# Fitting a nanobody to heat shock protein 15

This site on heat shock protein 15, from a Gammaproteobacteria bacterium, poses a mixed chemical problem. Its strands offer small nonpolar residues and exposed backbone, bordered by charges of both signs. A binder must cover the former while accommodating the latter.

Target: MRIDRWLWCARFFKSRSAAAEAVRGGHVRVNGQRVKPAHAVKIGDALRCTYAHGNERDVAIVGLPKRRGPPAEAAACYVESAESIERRRRAAEERSARTSFAPPTSGRPDKRTRRLLLKARQRGPLSEP

Starting nanobody: QVQLVESGGGLVQPGRSLRLSCAASGYTISTRWMAWYRQAPGKQRELVASITDGGITNYADSVKGRFTISRDNGKNTVYLQMNSLKPEDTAVYYCNVFFSNYWGQGTQVTVSS

Computed backbone of the complex, before any changes:
Amino acid sequence: MRIDRWLWCARFFKSRSAAAEAVRGGHVRVNGQRVKPAHAVKIGDALRCTYAHGNERDVAIVGLPKRRGPPAEAAACYVESAESIERRRRAAEERSARTSFAPPTSGRPDKRTRRLLLKARQRGPLSEP
Amino acid sequence: QVQLVESGGGLVQPGRSLRLSCAASGYTISTRWMAWYRQAPGKQRELVASITDGGITNYADSVKGRFTISRDNGKNTVYLQMNSLKPEDTAVYYCNVFFSNYWGQGTQVTVSS
Repeated sequence: MRIDRWLWCARFFKSRSAAAEAVRGGHVRVNGQRVKPAHAVKIGDALRCTYAHGNERDVAIVGLPKRRGPPAEAAACYVESAESIERRRRAAEERSARTSFAPPTSGRPDKRTRRLLLKARQRGPLSEP
Repeated sequence: QVQLVESGGGLVQPGRSLRLSCAASGYTISTRWMAWYRQAPGKQRELVASITDGGITNYADSVKGRFTISRDNGKNTVYLQMNSLKPEDTAVYYCNVFFSNYWGQGTQVTVSS
């Protein structure tokens, strides 16, 4: 099974082309090495997916999905490392602390400002899970 | 500071067994993925086996069925049980915190008649 398809089926990216682009760009490593989007993966392979600002997701492949199914099916195809989960938890806490620490501008930010802040929080080289 | 110290290498005859150990200090490995690599003279370093923090293992095809990676988090140690050794297994074996630059110094394994 190609890694670009696996990444799409496992819901690491919203499209297969986004997955392939991330693999070509070196944002996905298999067993510590860069690979081509057509690289065949197997159960037990270790993936490192790199996001913006150096955030990383480390997962082991435990299933080869036949389709892009619902999120529960996708989540069953991999196991994320405890360190990777903790790094994401800390990053989310830091973003929340910075948002809480921001001085009030006028008591109520407008819809445009709120939308830009939400986009900035979620922007990265990899799609949302 | 992280230190990884490999031991258990040596000279053995083909068909024999060795058990390598990697003791970690200055670092708790219980939440980390760990790996064994090997490098024969004139060749690139290659992944031999890896183990997740949850115990999921992965092996190079050349060693599958003969080698077993394991961990003992209470001793902060990772093992490589090497059975049915072949001359092709001759290499320096390195312990590694997977996806990191933390490496041991290596232990020599020589399989020769």

Structures and effects alike come from comparing computed models, not from measurements. Numbering is sequential along each chain, and residues belong to the nanobody unless marked as the target's. Each mutant is compared with the reference, the best design so far.

## W33I+F99R

What happens with isoleucine in CDR1 and arginine in CDR3?

Result: A large predicted loss, with no reliable pose. In the reference, W33 covers target A46, D58, V59, A60 and S81, while F99 lies against target G32, A46, L47, R48 and D58. Removing both rings probably strips away much of the packing.

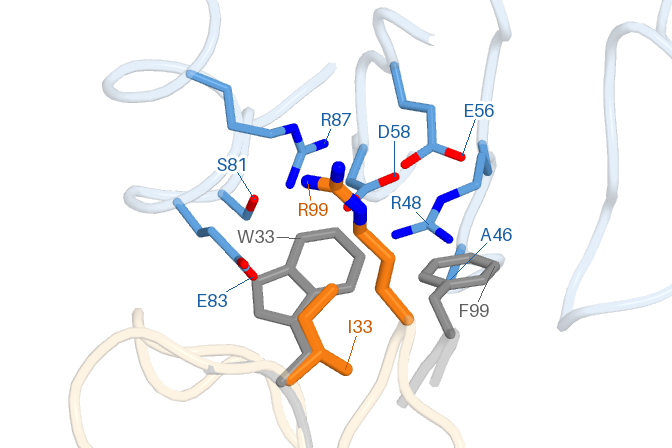
W33I+F99R overlaid on the reference pose near target A46, R48 and D58, with old side chains gray, new ones orange and target residues blue. Throughout, dashed lines are the polar contacts of just the one model drawn; a bond that most other predictions lack is treated as absent in the text.

## W33F+F98R

How do a smaller CDR1 ring and a CDR3 arginine fare?

Result: The pair is predicted to be beneficial and becomes the reference. F33 keeps tryptophan's contacts with target V59, A60 and S81. Where F98 packed against target N31 and A46, R98 hydrogen-bonds to that asparagine, plausibly a better match for its polar amide.

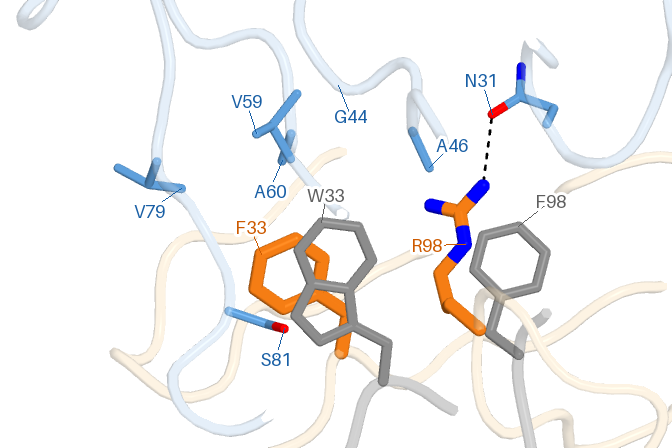
W33F+F98R beside target N31, V59, A60 and S81.

## S50R+T52A

What if CDR2 gains an arginine and loses a threonine?

Result: The mutant is predicted to be strongly deleterious and cannot be placed with confidence. S50 only grazes target G44, as T52 does target A60 and V79. Arginine may be too bulky here, though its effect is not isolated.

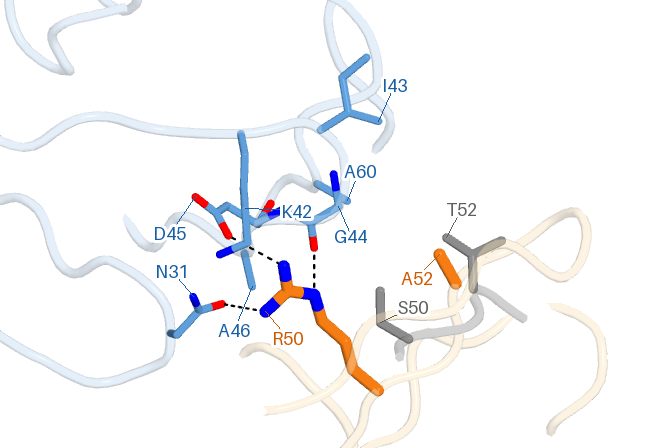
S50R+T52A near target G44 and A60.

## R32H+I56V

What comes of shortening one side chain each in CDR1 and CDR2?

Result: A predicted loss. H32 still touches target E83 but lacks R32's salt bridge, as expected of a mostly uncharged residue. I56 packed against target V62 and V79, whereas V56 only brushes V62. Either change could contribute.

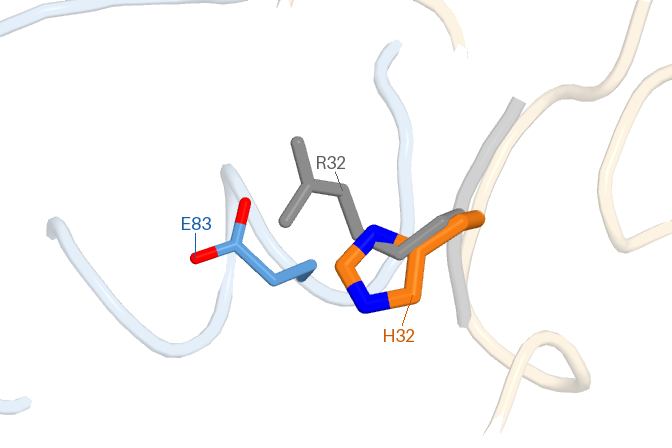
R32H beside target E83.

## F33L+N58W

How does leucine in CDR1 combine with tryptophan in CDR2?

Result: The predicted loss is large, and no dependable pose emerges. Leucine lacks the flat face that F33 presents to target V59, A60 and S81. Tryptophan may also crowd the spot where N58 hydrogen-bonds to the backbone of target I43.

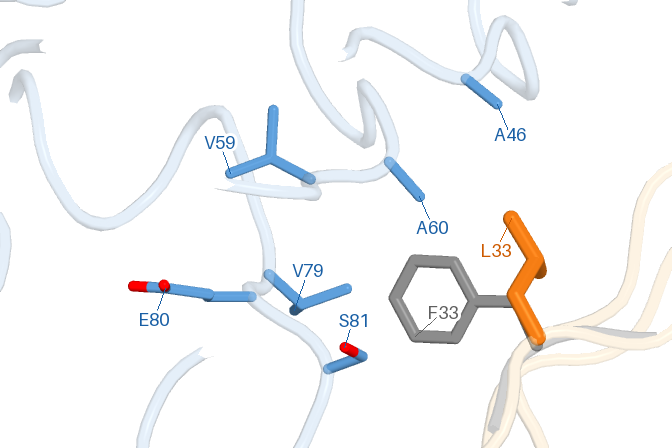
F33L overlaid on the reference pose near target V59, A60 and S81.

## F33N+D53Y

What follows from asparagine in CDR1 and tyrosine in CDR2?

Result: This combination is predicted to be highly deleterious, leaving the pose uncertain. It removes both the F33 ring and the D53 carboxylate, which accepts a hydrogen bond from the backbone of target A82. Neither replacement closely mimics the original.

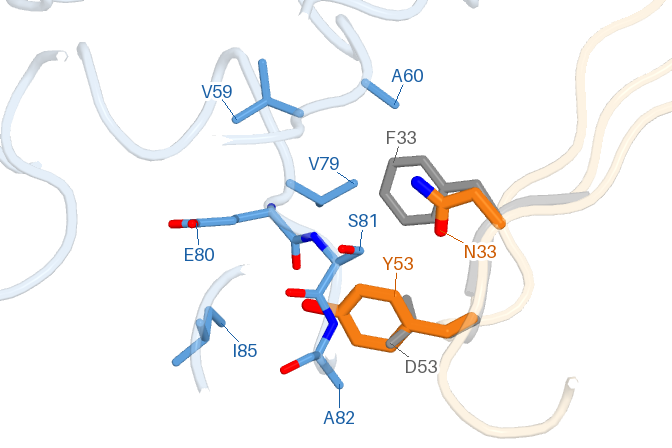
F33N+D53Y overlaid on the reference pose near target A60, S81 and A82.

## F33W

What does returning to the original tryptophan do?

Result: It brings a large predicted loss, with no trustworthy pose. This single mutation shows that phenylalanine is preferred over target V59, A60 and S81 when R98 is present. Tryptophan did fit alongside F98, so room for the larger ring may depend on context.

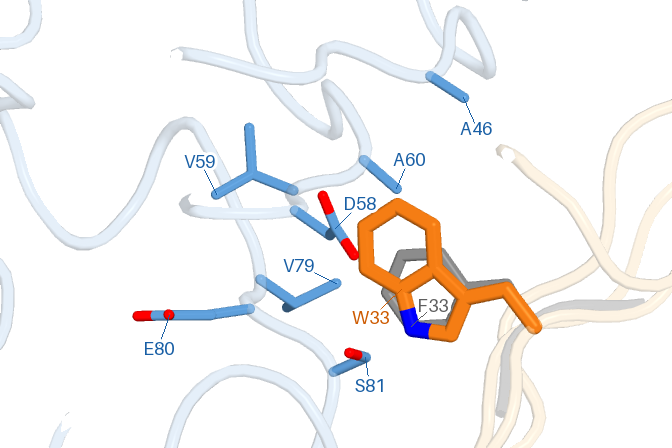
F33W overlaid on the reference pose near target V59, A60 and S81.

## R32K+R98E

What if the arginines at 32 and 98 become lysine and glutamate?

Result: A large loss is predicted, and the model finds no convincing placement. Lysine preserves the charge that pairs with target E83. Glutamate reverses the charge at 98 and cannot donate hydrogen bonds as arginine can, making it the likelier cause.

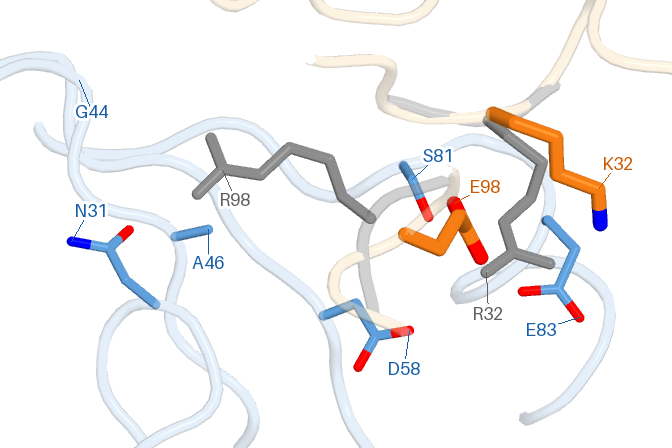
R32K+R98E overlaid on the reference pose near target N31 and E83.

## R32K+I56L

How does the same lysine fare with leucine in CDR2?

Result: A predicted gain makes this the new reference. K32 keeps the salt bridge to target E83 without R32's close approach to the like-charged target R48, which may relieve repulsion. L56 retains target V62 but loses target V79. Meanwhile, R98 adds a hydrogen bond to the backbone of target G44 and packs against target A46. Neither mutation can be credited alone.

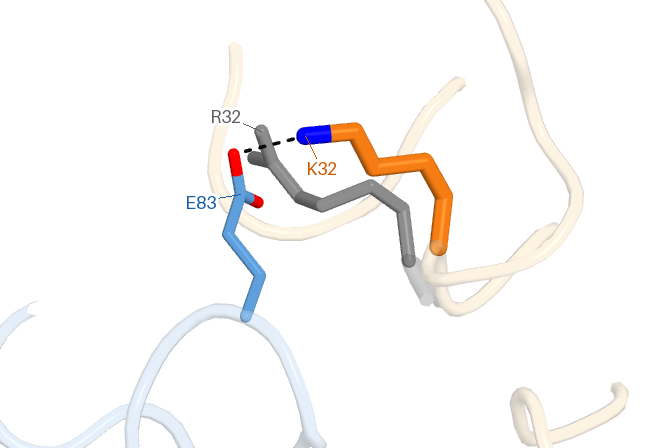
R32K beside target E83.

## F33V+F99I

What happens when two phenylalanines become branched aliphatic residues?

Result: The swap is predicted to be strongly deleterious, with no reliable pose. F33 covers target A60 and S81, and F99 spans target A46, L47, D58 and V59. Both replacements are hydrophobic, so reach and shape probably matter too.

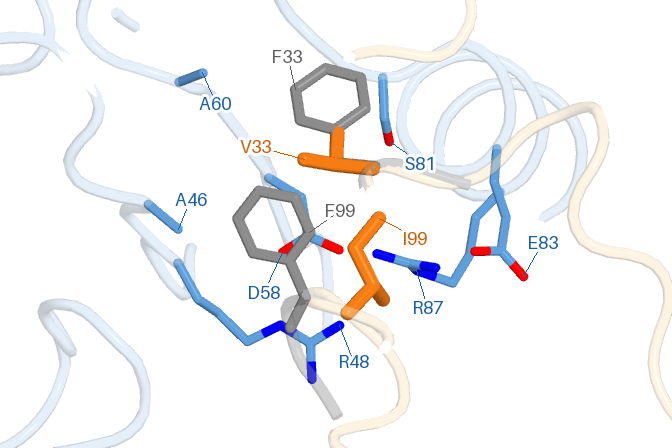
F33V+F99I overlaid on the reference pose near target A46, D58, A60 and S81.

## F33D+N58I

What do aspartate in CDR1 and isoleucine in CDR2 do together?

Result: They give a large predicted loss, and the nanobody shifts. D33 loses target A60 and only skims target S81, while D53 loses its backbone hydrogen bond. I58 still packs against target I43 and G44, which points toward the aspartate, a charge ill suited to covering alanine.

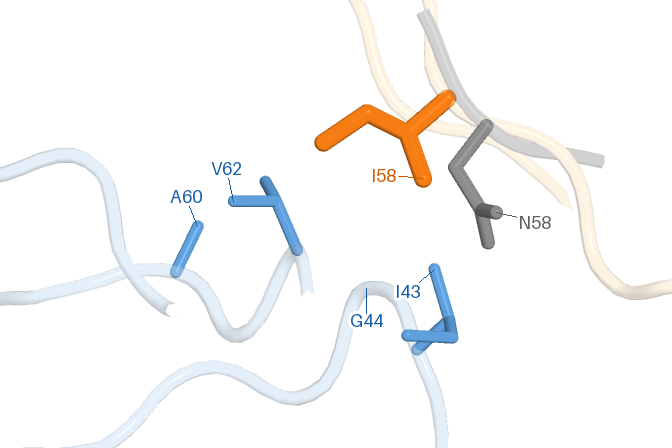
N58I near target I43, G44 and V62.

## T57G+S100T

What about glycine in CDR2 with threonine in CDR3?

Result: These mutations are predicted to be beneficial and are carried forward. Neither position makes steady contact with the target, before or after, and N58 loses its hydrogen bond to the backbone of target I43. The contacts do not explain the gain.

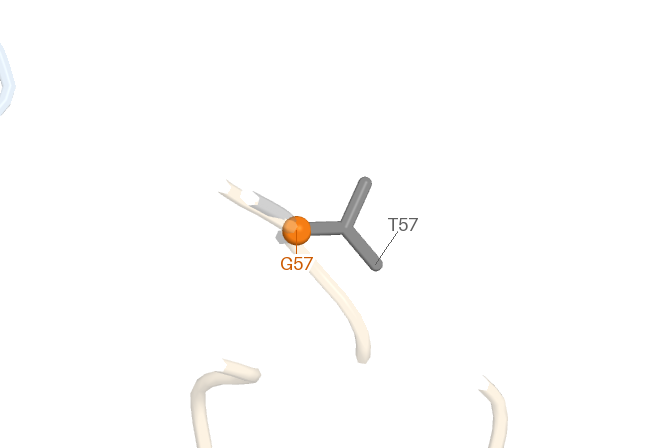
T57G, with no target residue close enough to be drawn.

## D53G+F99Y

How do glycine in CDR2 and tyrosine in CDR3 fare?

Result: The model predicts a large loss and settles on no pose. Glycine removes the side chain that bonds to the backbone of target A82. Tyrosine adds a hydroxyl to a ring packed against target A46, V59 and their neighbors. Either could be costly.

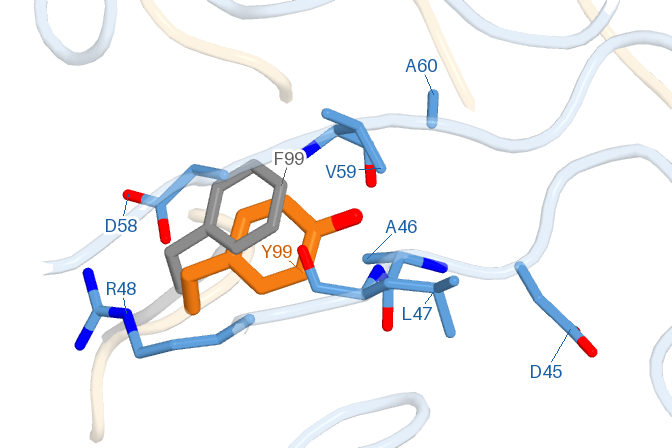
F99Y overlaid on the reference pose near target A46, R48, D58 and V59.

## N58L

What does leucine alone do at this CDR2 position?

Result: It yields a predicted gain and joins the reference. L58 keeps asparagine's contacts with target I43 and G44 and also reaches target V62. With the asparagine's hydrogen bond already gone, a nonpolar side chain probably suits this patch better.

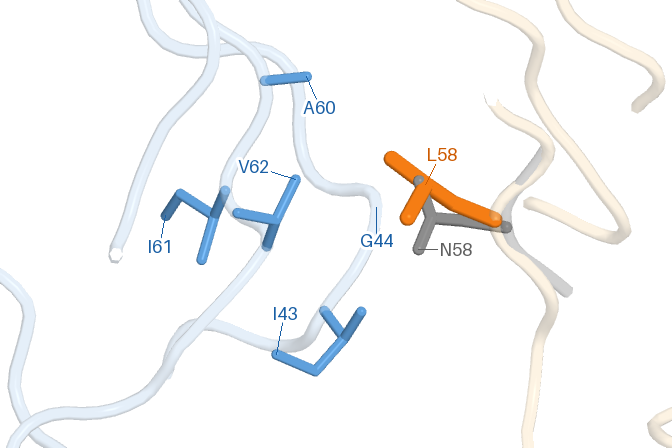
N58L beside target I43, G44 and V62.

## D53K+F99Q

What comes of lysine in CDR2 with glutamine in CDR3?

Result: The pair is predicted to be severely deleterious, without a credible pose. Lysine cannot accept D53's hydrogen bond from the backbone of target A82, and glutamine lacks the ring that covers target A46, R48, D58 and V59.

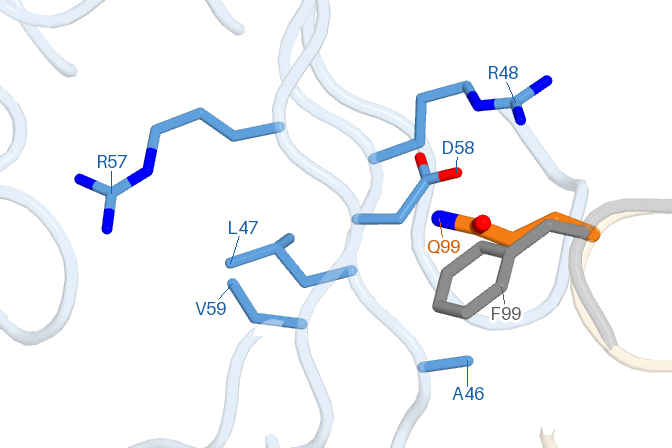
F99Q overlaid on the reference pose near target A46, R48, D58 and V59.

## T31S

What is the effect of removing a methyl group in CDR1?

Result: The mutation is predicted to be neutral, so the reference stands. T31 hydrogen-bonds to target E83, whereas S31 makes no lasting contact. That bond apparently contributes little.

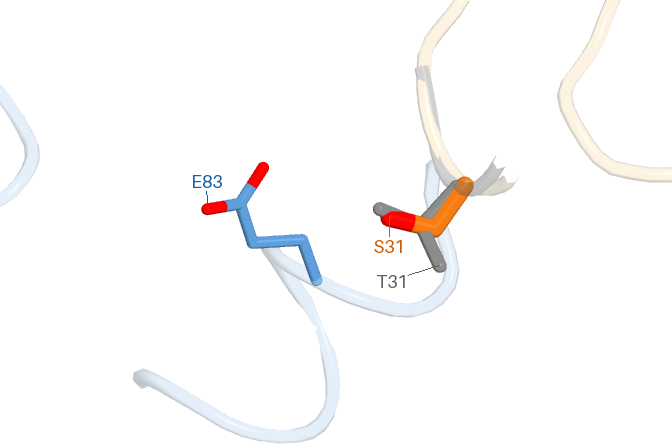
T31S near target E83.

## What the target asks of a binder

The best design carries R32K+W33F+I56L+T57G+N58L+F98R+S100T. It has a confidently modelled interface and shows a large predicted gain over the start.

Final nanobody: QVQLVESGGGLVQPGRSLRLSCAASGYTISTKFMAWYRQAPGKQRELVASITDGGLGLYADSVKGRFTISRDNGKNTVYLQMNSLKPEDTAVYYCNVRFTNYWGQGTQVTVSS

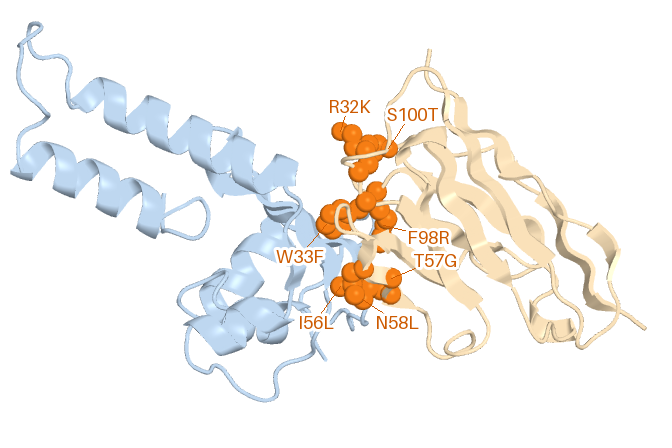
The final complex, with the target pale blue, the nanobody pale orange and side chains that differ from the start as orange spheres.

The predictions favor phenylalanine at 33, over target A60 and S81, and leucine at 58, against target I43, G44 and V62. Single mutations support both choices. Paired mutations suggest keeping F99 across the target's strands, with polar anchors around this packing: K32 for the salt bridge to target E83, D53 for the backbone of target A82, and R98 for target N31 and the backbone of target G44.

The predictions disfavor tryptophan at 33 alongside R98. Every mutant that replaces F99 or D53, makes 33 nonaromatic, or puts arginine at 50 or glutamate at 98 also shows a large predicted loss, although each carries two mutations that may share the blame.